Binder mutations against a DUF695 domain-containing protein

The target was a DUF695 domain-containing protein from Cytophagales, or possibly one domain of it.

Target sequence: MSYDFAIVGGTFNSYTFQTANLIVYEVKFKPTPYLFGESSSFAPHVYEFSIIVANNPTAANPAFDDRTSHTIAAIFTSFFNRSDELIIIYICDSSDGRQLTRKRKFNSWFYSFVDEDFVKYDDILRDVNGEKYPVALILKEQNPYKAQIISEFIALIGGYNVGK

Starting minibinder sequence: MSAEEKLELVERIPEAGKELLREYFGSEEDDVSRILIFARSKPDGSRVRTIEIFDRKTGRWYSVTVNLGDDVDTAVENFAEQFEEQVEEAR

Predicted structure:
Amino acid sequence: MSYDFAIVGGTFNSYTFQTANLIVYEVKFKPTPYLFGESSSFAPHVYEFSIIVANNPTAANPAFDDRTSHTIAAIFTSFFNRSDELIIIYICDSSDGRQLTRKRKFNSWFYSFVDEDFVKYDDILRDVNGEKYPVALILKEQNPYKAQIISEFIALIGGYNVGK
Amino acid sequence: MSAEEKLELVERIPEAGKELLREYFGSEEDDVSRILIFARSKPDGSRVRTIEIFDRKTGRWYSVTVNLGDDVDTAVENFAEQFEEQVEEAR
């Protein structure tokens, strides 16, 4: 049901796998302890989640098939099994104007393949040019920092958007 | 509830919530409203999903729970009824 994946590790906690049509994906959990302020007790538990197409020999935009989706879900679940204190941020790349498509694909993947005991908070970040970046905060429902991080996420997004 | 129905729920509930907030408070689109969704098994074995919405225009939190045992249309309808009660009380 899923592809075999390799744990690359390193500073970005990377995982890789190759699909049947030879596309290579890299899944990263980059520590971002300074996102909410460096003195927060939860800061060491904050990671940015990203999925990268590392190599695509097909020259076409890769389809996100079910086997790929199951593999990414297994990686995601494996990472979250390390601790109940983990906090994930996902920011949709907006550089090519396809951020709403990425948001829909991420939500489809999350609710189809990732299990139900997660809290997922969705919002829109606007940059200085008014560009919209869909963002998601993801953590386990029993995370001891849940109320605190949700409050800080709201403040971060609200401050950024209001200040513009 | 199937994966497809879960996705439909996640897409339809924010629309219903934003519409009611706009109607009651004039809250504009997504920069004043947020969706927080998680699922939980109750002790009796039933599955529920809690949706929390923050409206920055009013500074108010709303929390509505729907049953994942319902079909998606029923769950959205129950959300809208419960949410409107809370919004009306907050006015």

All structures and binding effects described here came from computation, and none was measured.

The first design carried Asp31Arg, at a binder loop position with no steady target contact. The mutation was predicted to destabilize the complex, and the starting sequence remained the working design. The variant could not be placed reliably on the target, leaving the cause uncertain.

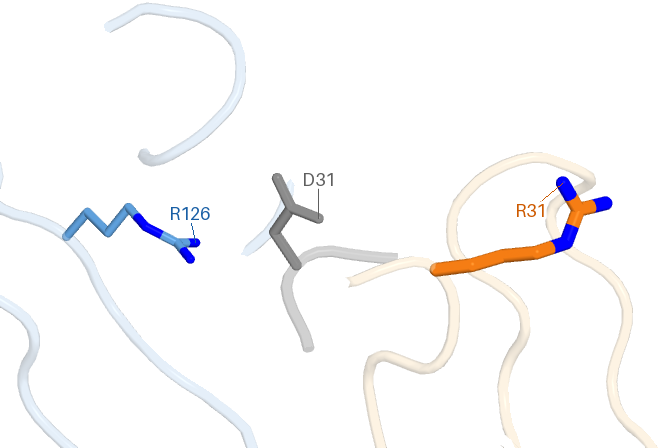
Asp31Arg laid onto the earlier pose near target Arg126, with the old side chain gray, the new one orange and the target blue. Throughout, dashed lines are the polar contacts of just the one model drawn; some don't hold up in repeat predictions, and the text doesn't count them.

Ala39Ile and Arg56Tyr came next. Ala39, in the binder's first strand, only grazed target Asp117 and Phe118, while loop residue Arg56 formed a salt bridge with target Asp123 and lay against Gly158. Predicted affinity was higher, and this became the working design. Ile39 packed against Asp117 and Phe118 and made a backbone hydrogen bond to the latter, while Tyr56 hydrogen-bonded to Asp123 and touched target Lys164. Binder Ser41 also gained hydrogen bonds to Asp117. Longer pairing between the binder and target strands may have helped, although neither mutation was tested alone.

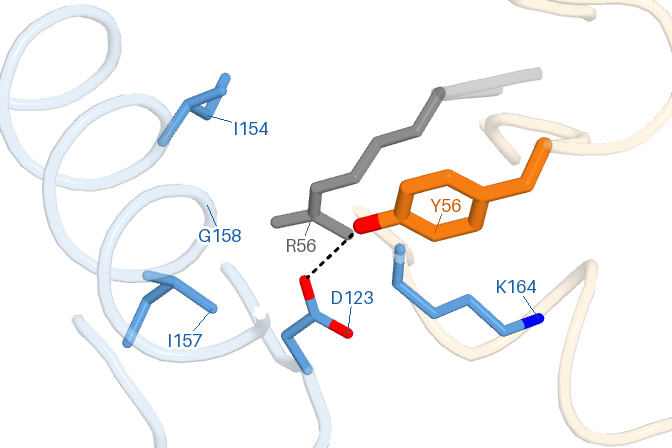
Arg56Tyr with target Asp123, Ile154, Ile157, Gly158 and Lys164.

The following design combined Lys6Arg in the first helix, Phe38Glu in the first strand and Arg49Gln in the second. Only Phe38 had steady contacts, with target Val119 and Ile150. The modelled interaction became much stronger, and all three were carried forward. Arg6 rested against target Tyr111, and Gln49 made no lasting contact. Glu38 still touched Val119 and formed a salt bridge with target Lys146, despite the like charge of target Glu141 nearby. Either new contact could have contributed.

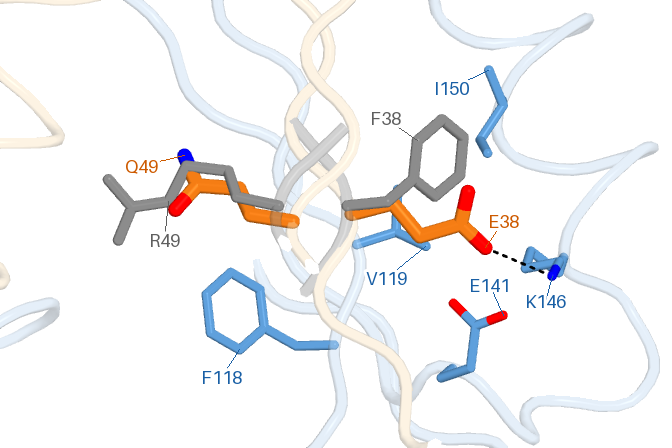
Phe38Glu and Arg49Gln with target Phe118, Val119, Glu141, Lys146 and Ile150.

Asp30Trp was paired with Arg34His. In the binder loop, Asp30 had salt bridges to target Arg126 and Lys132, while Arg34, in the first strand, hydrogen-bonded to target Tyr121 and paired with Asp123. The design was far inferior by the score and was set aside. Trp30 found no steady partner, and His34 hydrogen-bonded to Tyr121 and Asp123 without a salt bridge. Lost charge pairing at either position was a plausible cause.

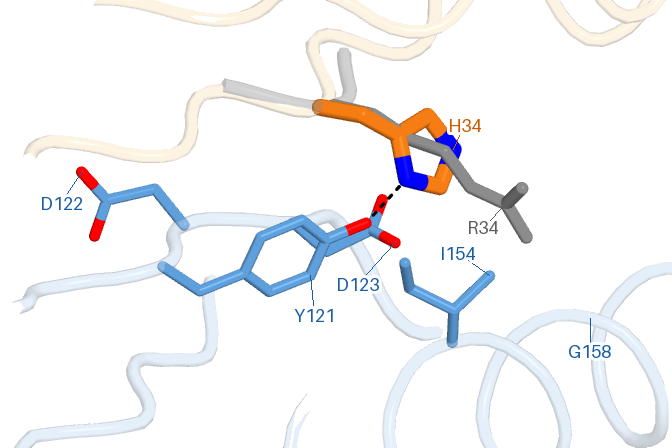
Arg34His with target Tyr121, Asp122, Asp123, Ile154 and Gly158.

Leu36Gln altered a first-strand residue that lay against target Val119 and Tyr121. It was computed to be unfavorable and was not kept. Gln36 touched the same residues, so the contacts alone did not explain the result. A polar amide may have paid a penalty for shedding water on this largely nonpolar patch.

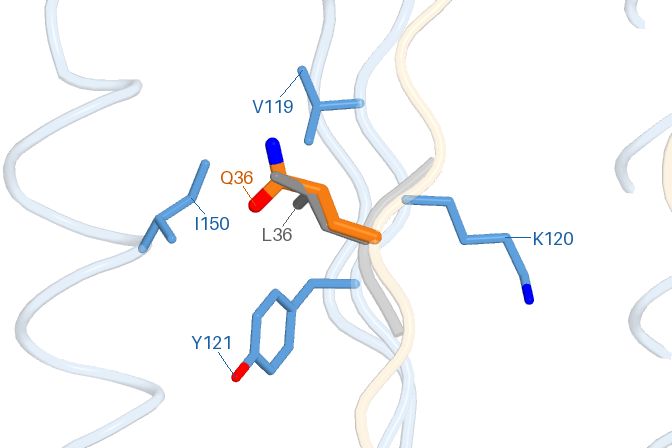
Leu36Gln with target Val119, Lys120, Tyr121 and Ile150.

In the first helix, Val10Glu replaced a side chain that touched target Tyr111. This mutation was predicted to stabilize the complex and joined the working design. Glu10 preserved the packing, hydrogen-bonded to Tyr111 and formed a salt bridge with target Lys120. These polar contacts apparently outweighed any repulsion from nearby target Asp122.

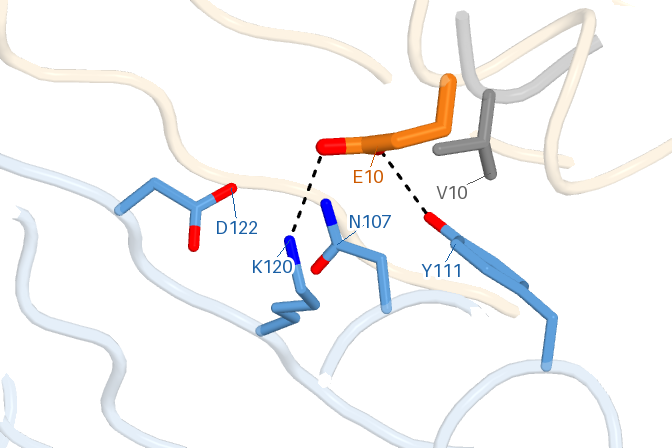
Val10Glu with target Asn107, Tyr111, Lys120 and Asp122.

Ile37Leu, Glu38Gln and Arg40Asn all fell in the first strand. Ile37 had a backbone hydrogen bond to target Lys120, Glu38 paired with Lys146, and Arg40 touched Glu141. Predicted affinity was much lower, so the working design stood. Leu37 kept the backbone bond and added packing with target Phe118, Asn40 hydrogen-bonded to Glu141, and Gln38 lost the salt bridge. That loss may have mattered, but its effect could not be separated from the other changes.

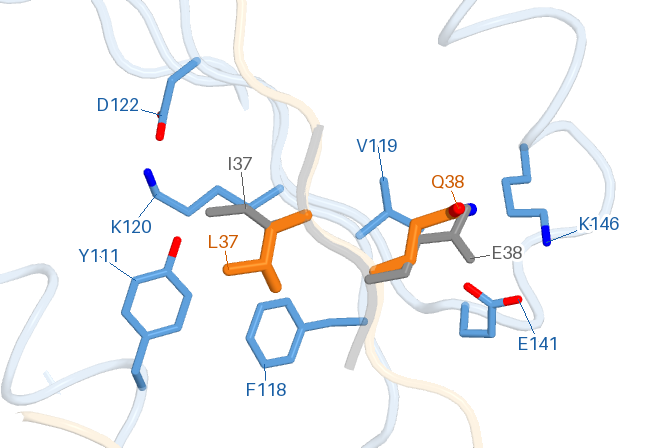
Ile37Leu and Glu38Gln with target Tyr111, Phe118, Val119, Lys120, Asp122, Glu141 and Lys146.

Arg34Ile, made alone, replaced the arginine that lay against target Tyr121 and paired with Asp123. The modelled interaction weakened greatly, and the mutation was dropped. No trustworthy binding arrangement emerged. A short, branched hydrocarbon presumably could not substitute for a side chain offering both a long packing surface and a positive tip.

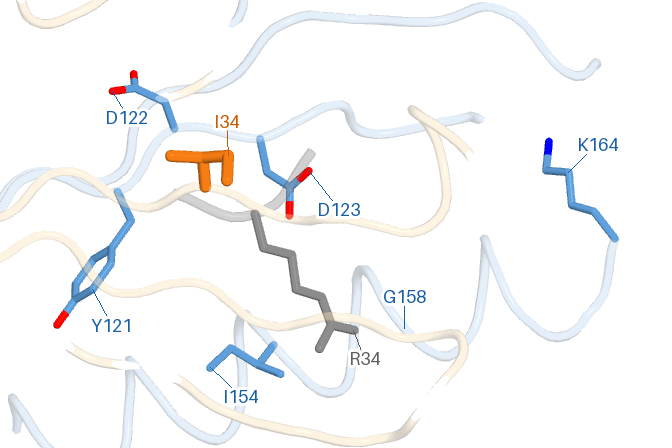
Arg34Ile with target Tyr121, Asp122, Asp123, Ile154, Gly158 and Lys164.

Asp30Pro and Glu38Ala changed the binder's partners for target Arg126 and Lys132 and for Lys146, respectively. Together they were computed to be highly unfavorable and were discarded. Pro30 had no steady contact, Ala38 scarcely reached the target, and binder Ser33 lost a hydrogen bond to target Asp123. The missing salt bridges or a proline-constrained loop could have been responsible.

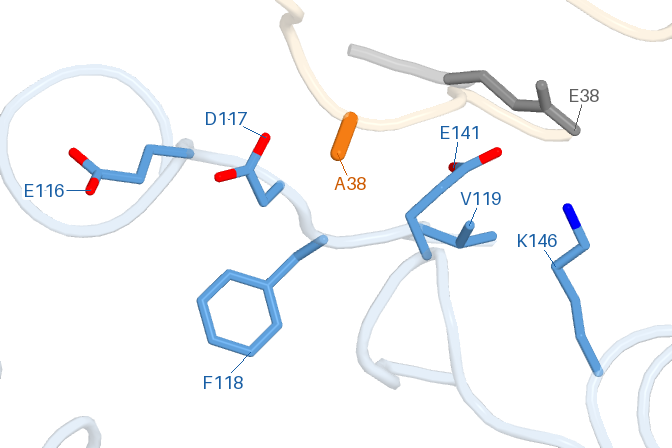
Glu38Ala with target Glu116, Asp117, Phe118, Val119, Glu141 and Lys146.

Another design combined Arg6Leu, Arg34Trp and Glu38Phe. Arg6 had touched target Tyr111 and hydrogen-bonded to the Val114 backbone, while Arg34 and Glu38 paired with target Asp123 and Lys146. The set was predicted to destabilize the complex severely and was not adopted. The binder shifted: Leu6 still met Tyr111, but Trp34 made only glancing contact, and Phe38 moved to target Phe110 and Tyr111, with its backbone bonded to Lys120. Binder Ile35 lost its backbone bond to target Asp122, suggesting that the strand pairing had slipped.

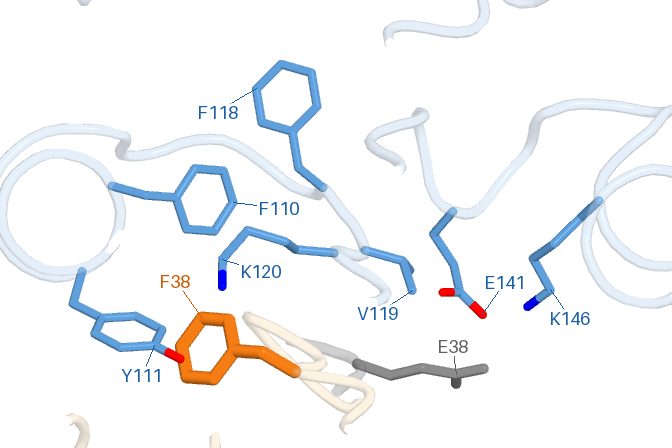
Glu38Phe with target Phe110, Tyr111, Phe118, Val119, Lys120, Glu141 and Lys146.

Pro14Ile in the first helix, Lys42Glu in the first strand and Glu89Ala in the second helix involved no residue in steady contact with the target. The result was superior by the score and became the working design. The new side chains also stayed clear of the target, but binder Ala3 and Leu7 gained packing with target Tyr111, and Asp30 gained a backbone hydrogen bond to target Lys164. The benefit was probably indirect, perhaps through a more regular helix without proline, though no mutation was isolated.

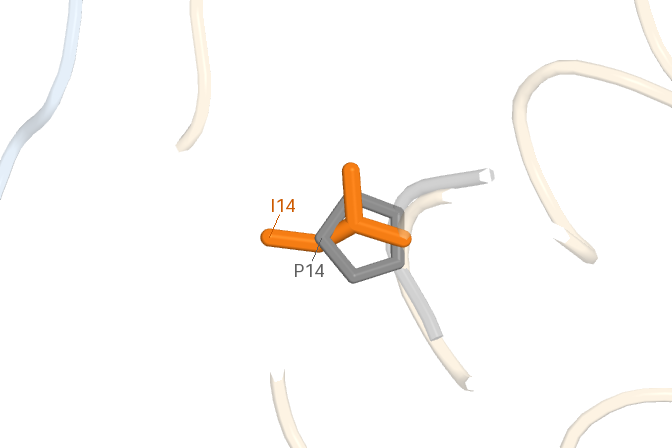
Pro14Ile, with no target residue close enough to be drawn.

Arg6Lys, Ile35Asn and Glu38Phe followed. Arg6 lay against target Tyr111, first-strand Ile35 had its backbone bond to Asp122, and Glu38 paired with Lys146. Predicted affinity fell sharply, and none was retained. Lys6 kept the Tyr111 contact, but Asn35 lost the backbone bond, and Phe38 touched target Val119 and Glu141 with no salt bridge. A loosened strand pairing may have been part of the cost.

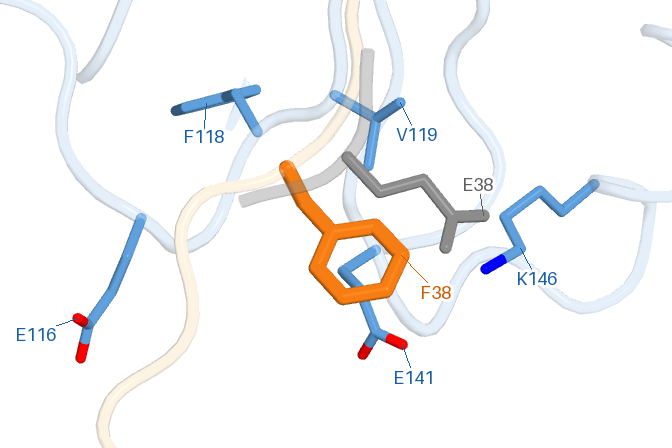
Glu38Phe with target Glu116, Phe118, Val119, Glu141 and Lys146.

Glu38Phe was also combined with Glu10Ser and Ile39Ser. Besides the Glu38 salt bridge, the original contacts included those of Glu10 with target Asn107, Tyr111 and Lys120, and those of Ile39 with target Phe110 and Phe118. The modelled interaction was far weaker, leaving the working design unchanged. Ser10 merely touched Tyr111, Phe38 touched Val119, and Ser39 added hydrogen bonds to target Asp117 and Phe118 but no longer reached Phe110. Those bonds seemingly could not repay the lost charge pairing and nonpolar packing.

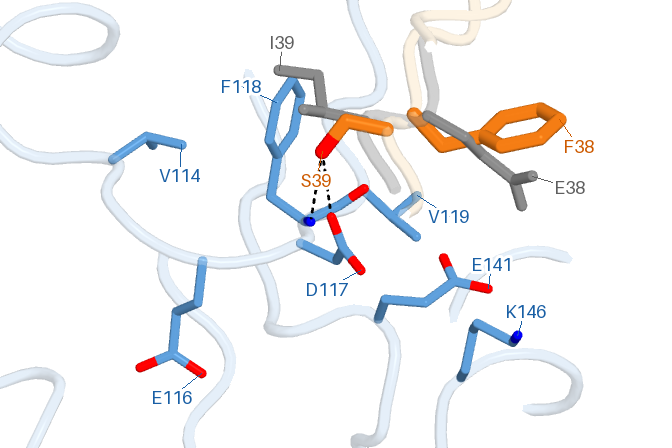
Ile39Ser and Glu38Phe with target Val114, Glu116, Asp117, Phe118, Val119, Glu141 and Lys146.

Arg34Val was tried with Arg40Lys. Arg34 packed against target Tyr121 and Ile154 and paired with Asp123, while Arg40 touched target Asp117. This design was greatly inferior by the score and was abandoned. Both replacements made only marginal contact. In light of Arg34Ile, losing the reach and charge of Arg34 was the likelier cause.

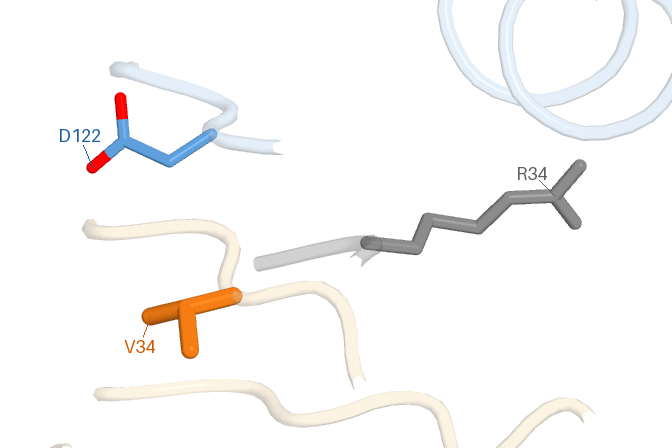
Arg34Val near target Asp122, with the old binder laid onto the new pose.

Ser33Ile and Gln49Ile came together. Loop residue Ser33 hydrogen-bonded to target Asp123 and touched Ile124, and Gln49 by now hydrogen-bonded to target Tyr111. Predicted affinity was essentially unchanged, and the working design stayed. Ile33 kept the Ile124 contact, while Ile49 only brushed Tyr111. The lost hydrogen bonds were apparently either minor or compensated.

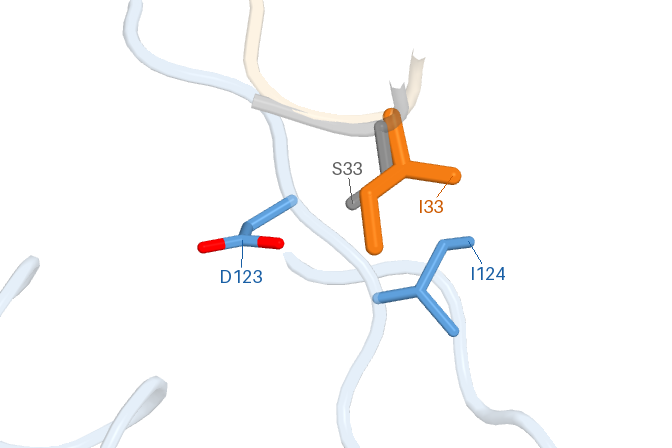
Ser33Ile with target Asp123 and Ile124.

Glu11Trp, Ser33Arg and Ile35Asn were then combined. Glu11, in the first helix, had a salt bridge to target Arg104, Ser33 contacted Asp123 and Ile124, and Ile35 bonded to the Asp122 backbone. The combination was computed to be unfavorable and was not carried forward. Trp11 had no steady partner, although Arg33 gained a salt bridge to Asp123 and Asn35 kept the backbone bond. Asparagine's weaker preference for strands may have contributed, but the contacts singled out no cause.

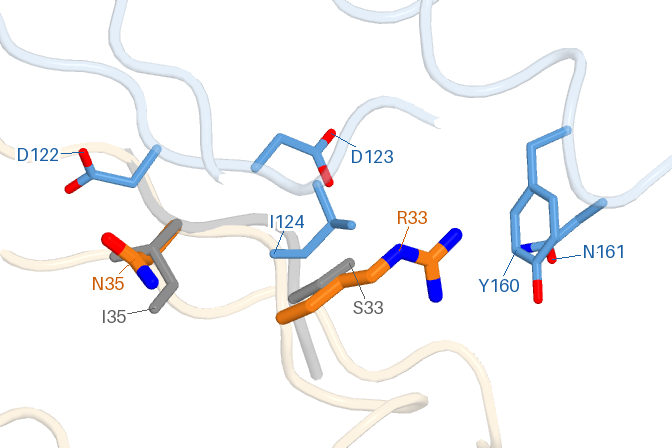
Ser33Arg and Ile35Asn with target Asp122, Asp123, Ile124, Tyr160 and Asn161.

Arg6His, Glu11Arg and Glu38Lys altered the binder residues that met target Tyr111, Arg104 and Lys146, respectively. The modelled interaction was about as strong as before, and the working design was retained. His6 still lay against Tyr111, Arg11 had no steady contact, and Lys38 barely reached the target. Neither lost salt bridge therefore appeared indispensable. Relief of repulsion from target Glu141 may have compensated at position 38.

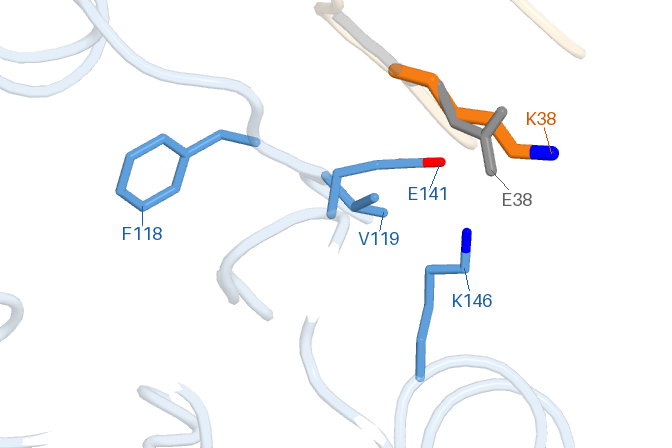
Glu38Lys with target Phe118, Val119, Glu141 and Lys146.

Glu11Gln was combined with Asp30His and Ser41Asn. Glu11 paired with target Arg104, Asp30 contacted Lys132 and Lys164, and first-strand Ser41 hydrogen-bonded to Asp117. These mutations were predicted to destabilize the complex greatly and were not kept. The variant's position on the target was too uncertain to assign contacts. Because Glu11 had been replaced before without a net penalty, position 30 or 41 seemed the likelier source.

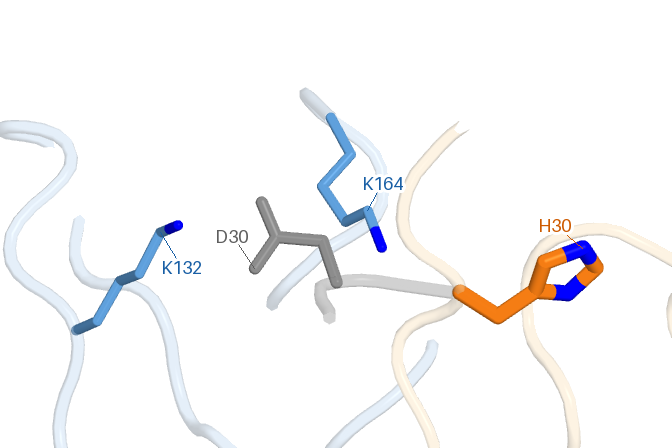
Asp30His laid onto the earlier pose, with target Lys132 and Lys164.

The best design overall carried Lys6Arg, Val10Glu, Pro14Ile, Phe38Glu, Ala39Ile, Lys42Glu, Arg49Gln, Arg56Tyr and Glu89Ala. Its interface was modelled with confidence, and its predicted affinity was far higher than that of the starting binder.

Final sequence: MSAEERLELEERIIEAGKELLREYFGSEEDDVSRILIEIRSEPDGSRVQTIEIFDYKTGRWYSVTVNLGDDVDTAVENFAEQFEEQVEAAR

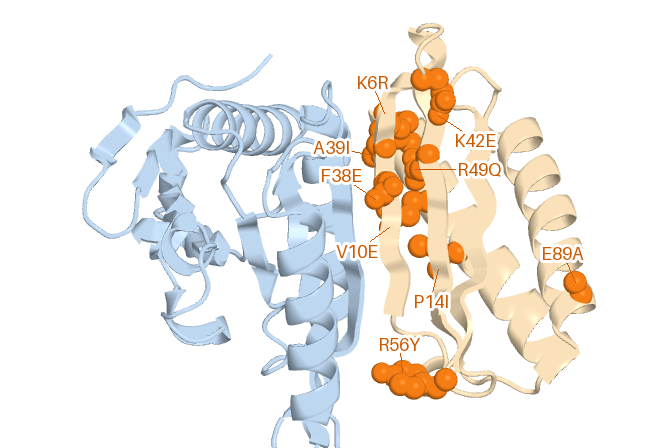
The final complex, with the target pale blue, the binder pale orange and side chains that differ from the start as orange spheres.

The predictions favored a binder strand paired through positions 35, 37 and 39 with the backbone of target Asp122, Lys120 and Phe118, together with a helix covering target Tyr111 through positions 3, 6, 7 and 10. Single mutations gave the clearest preferences: arginine at 34 for target Tyr121 and Asp123, nonpolar leucine at 36 beside Tyr121, and glutamate at 10 for Tyr111 and Lys120. Combined mutations gave softer support to aspartate at 30 near target Lys132, isoleucine at 35 and 39, and serine at 41 beside target Asp117. Position 38, near target Lys146 and Glu141, fared best with a charged side chain, either glutamate or, in one combination, lysine, while positions 33 and 49 appeared tolerant. The predictions argued against replacing Arg34 or Asp30, placing glutamine at 36 or arginine at 31, and making changes that disturb the strand pairing.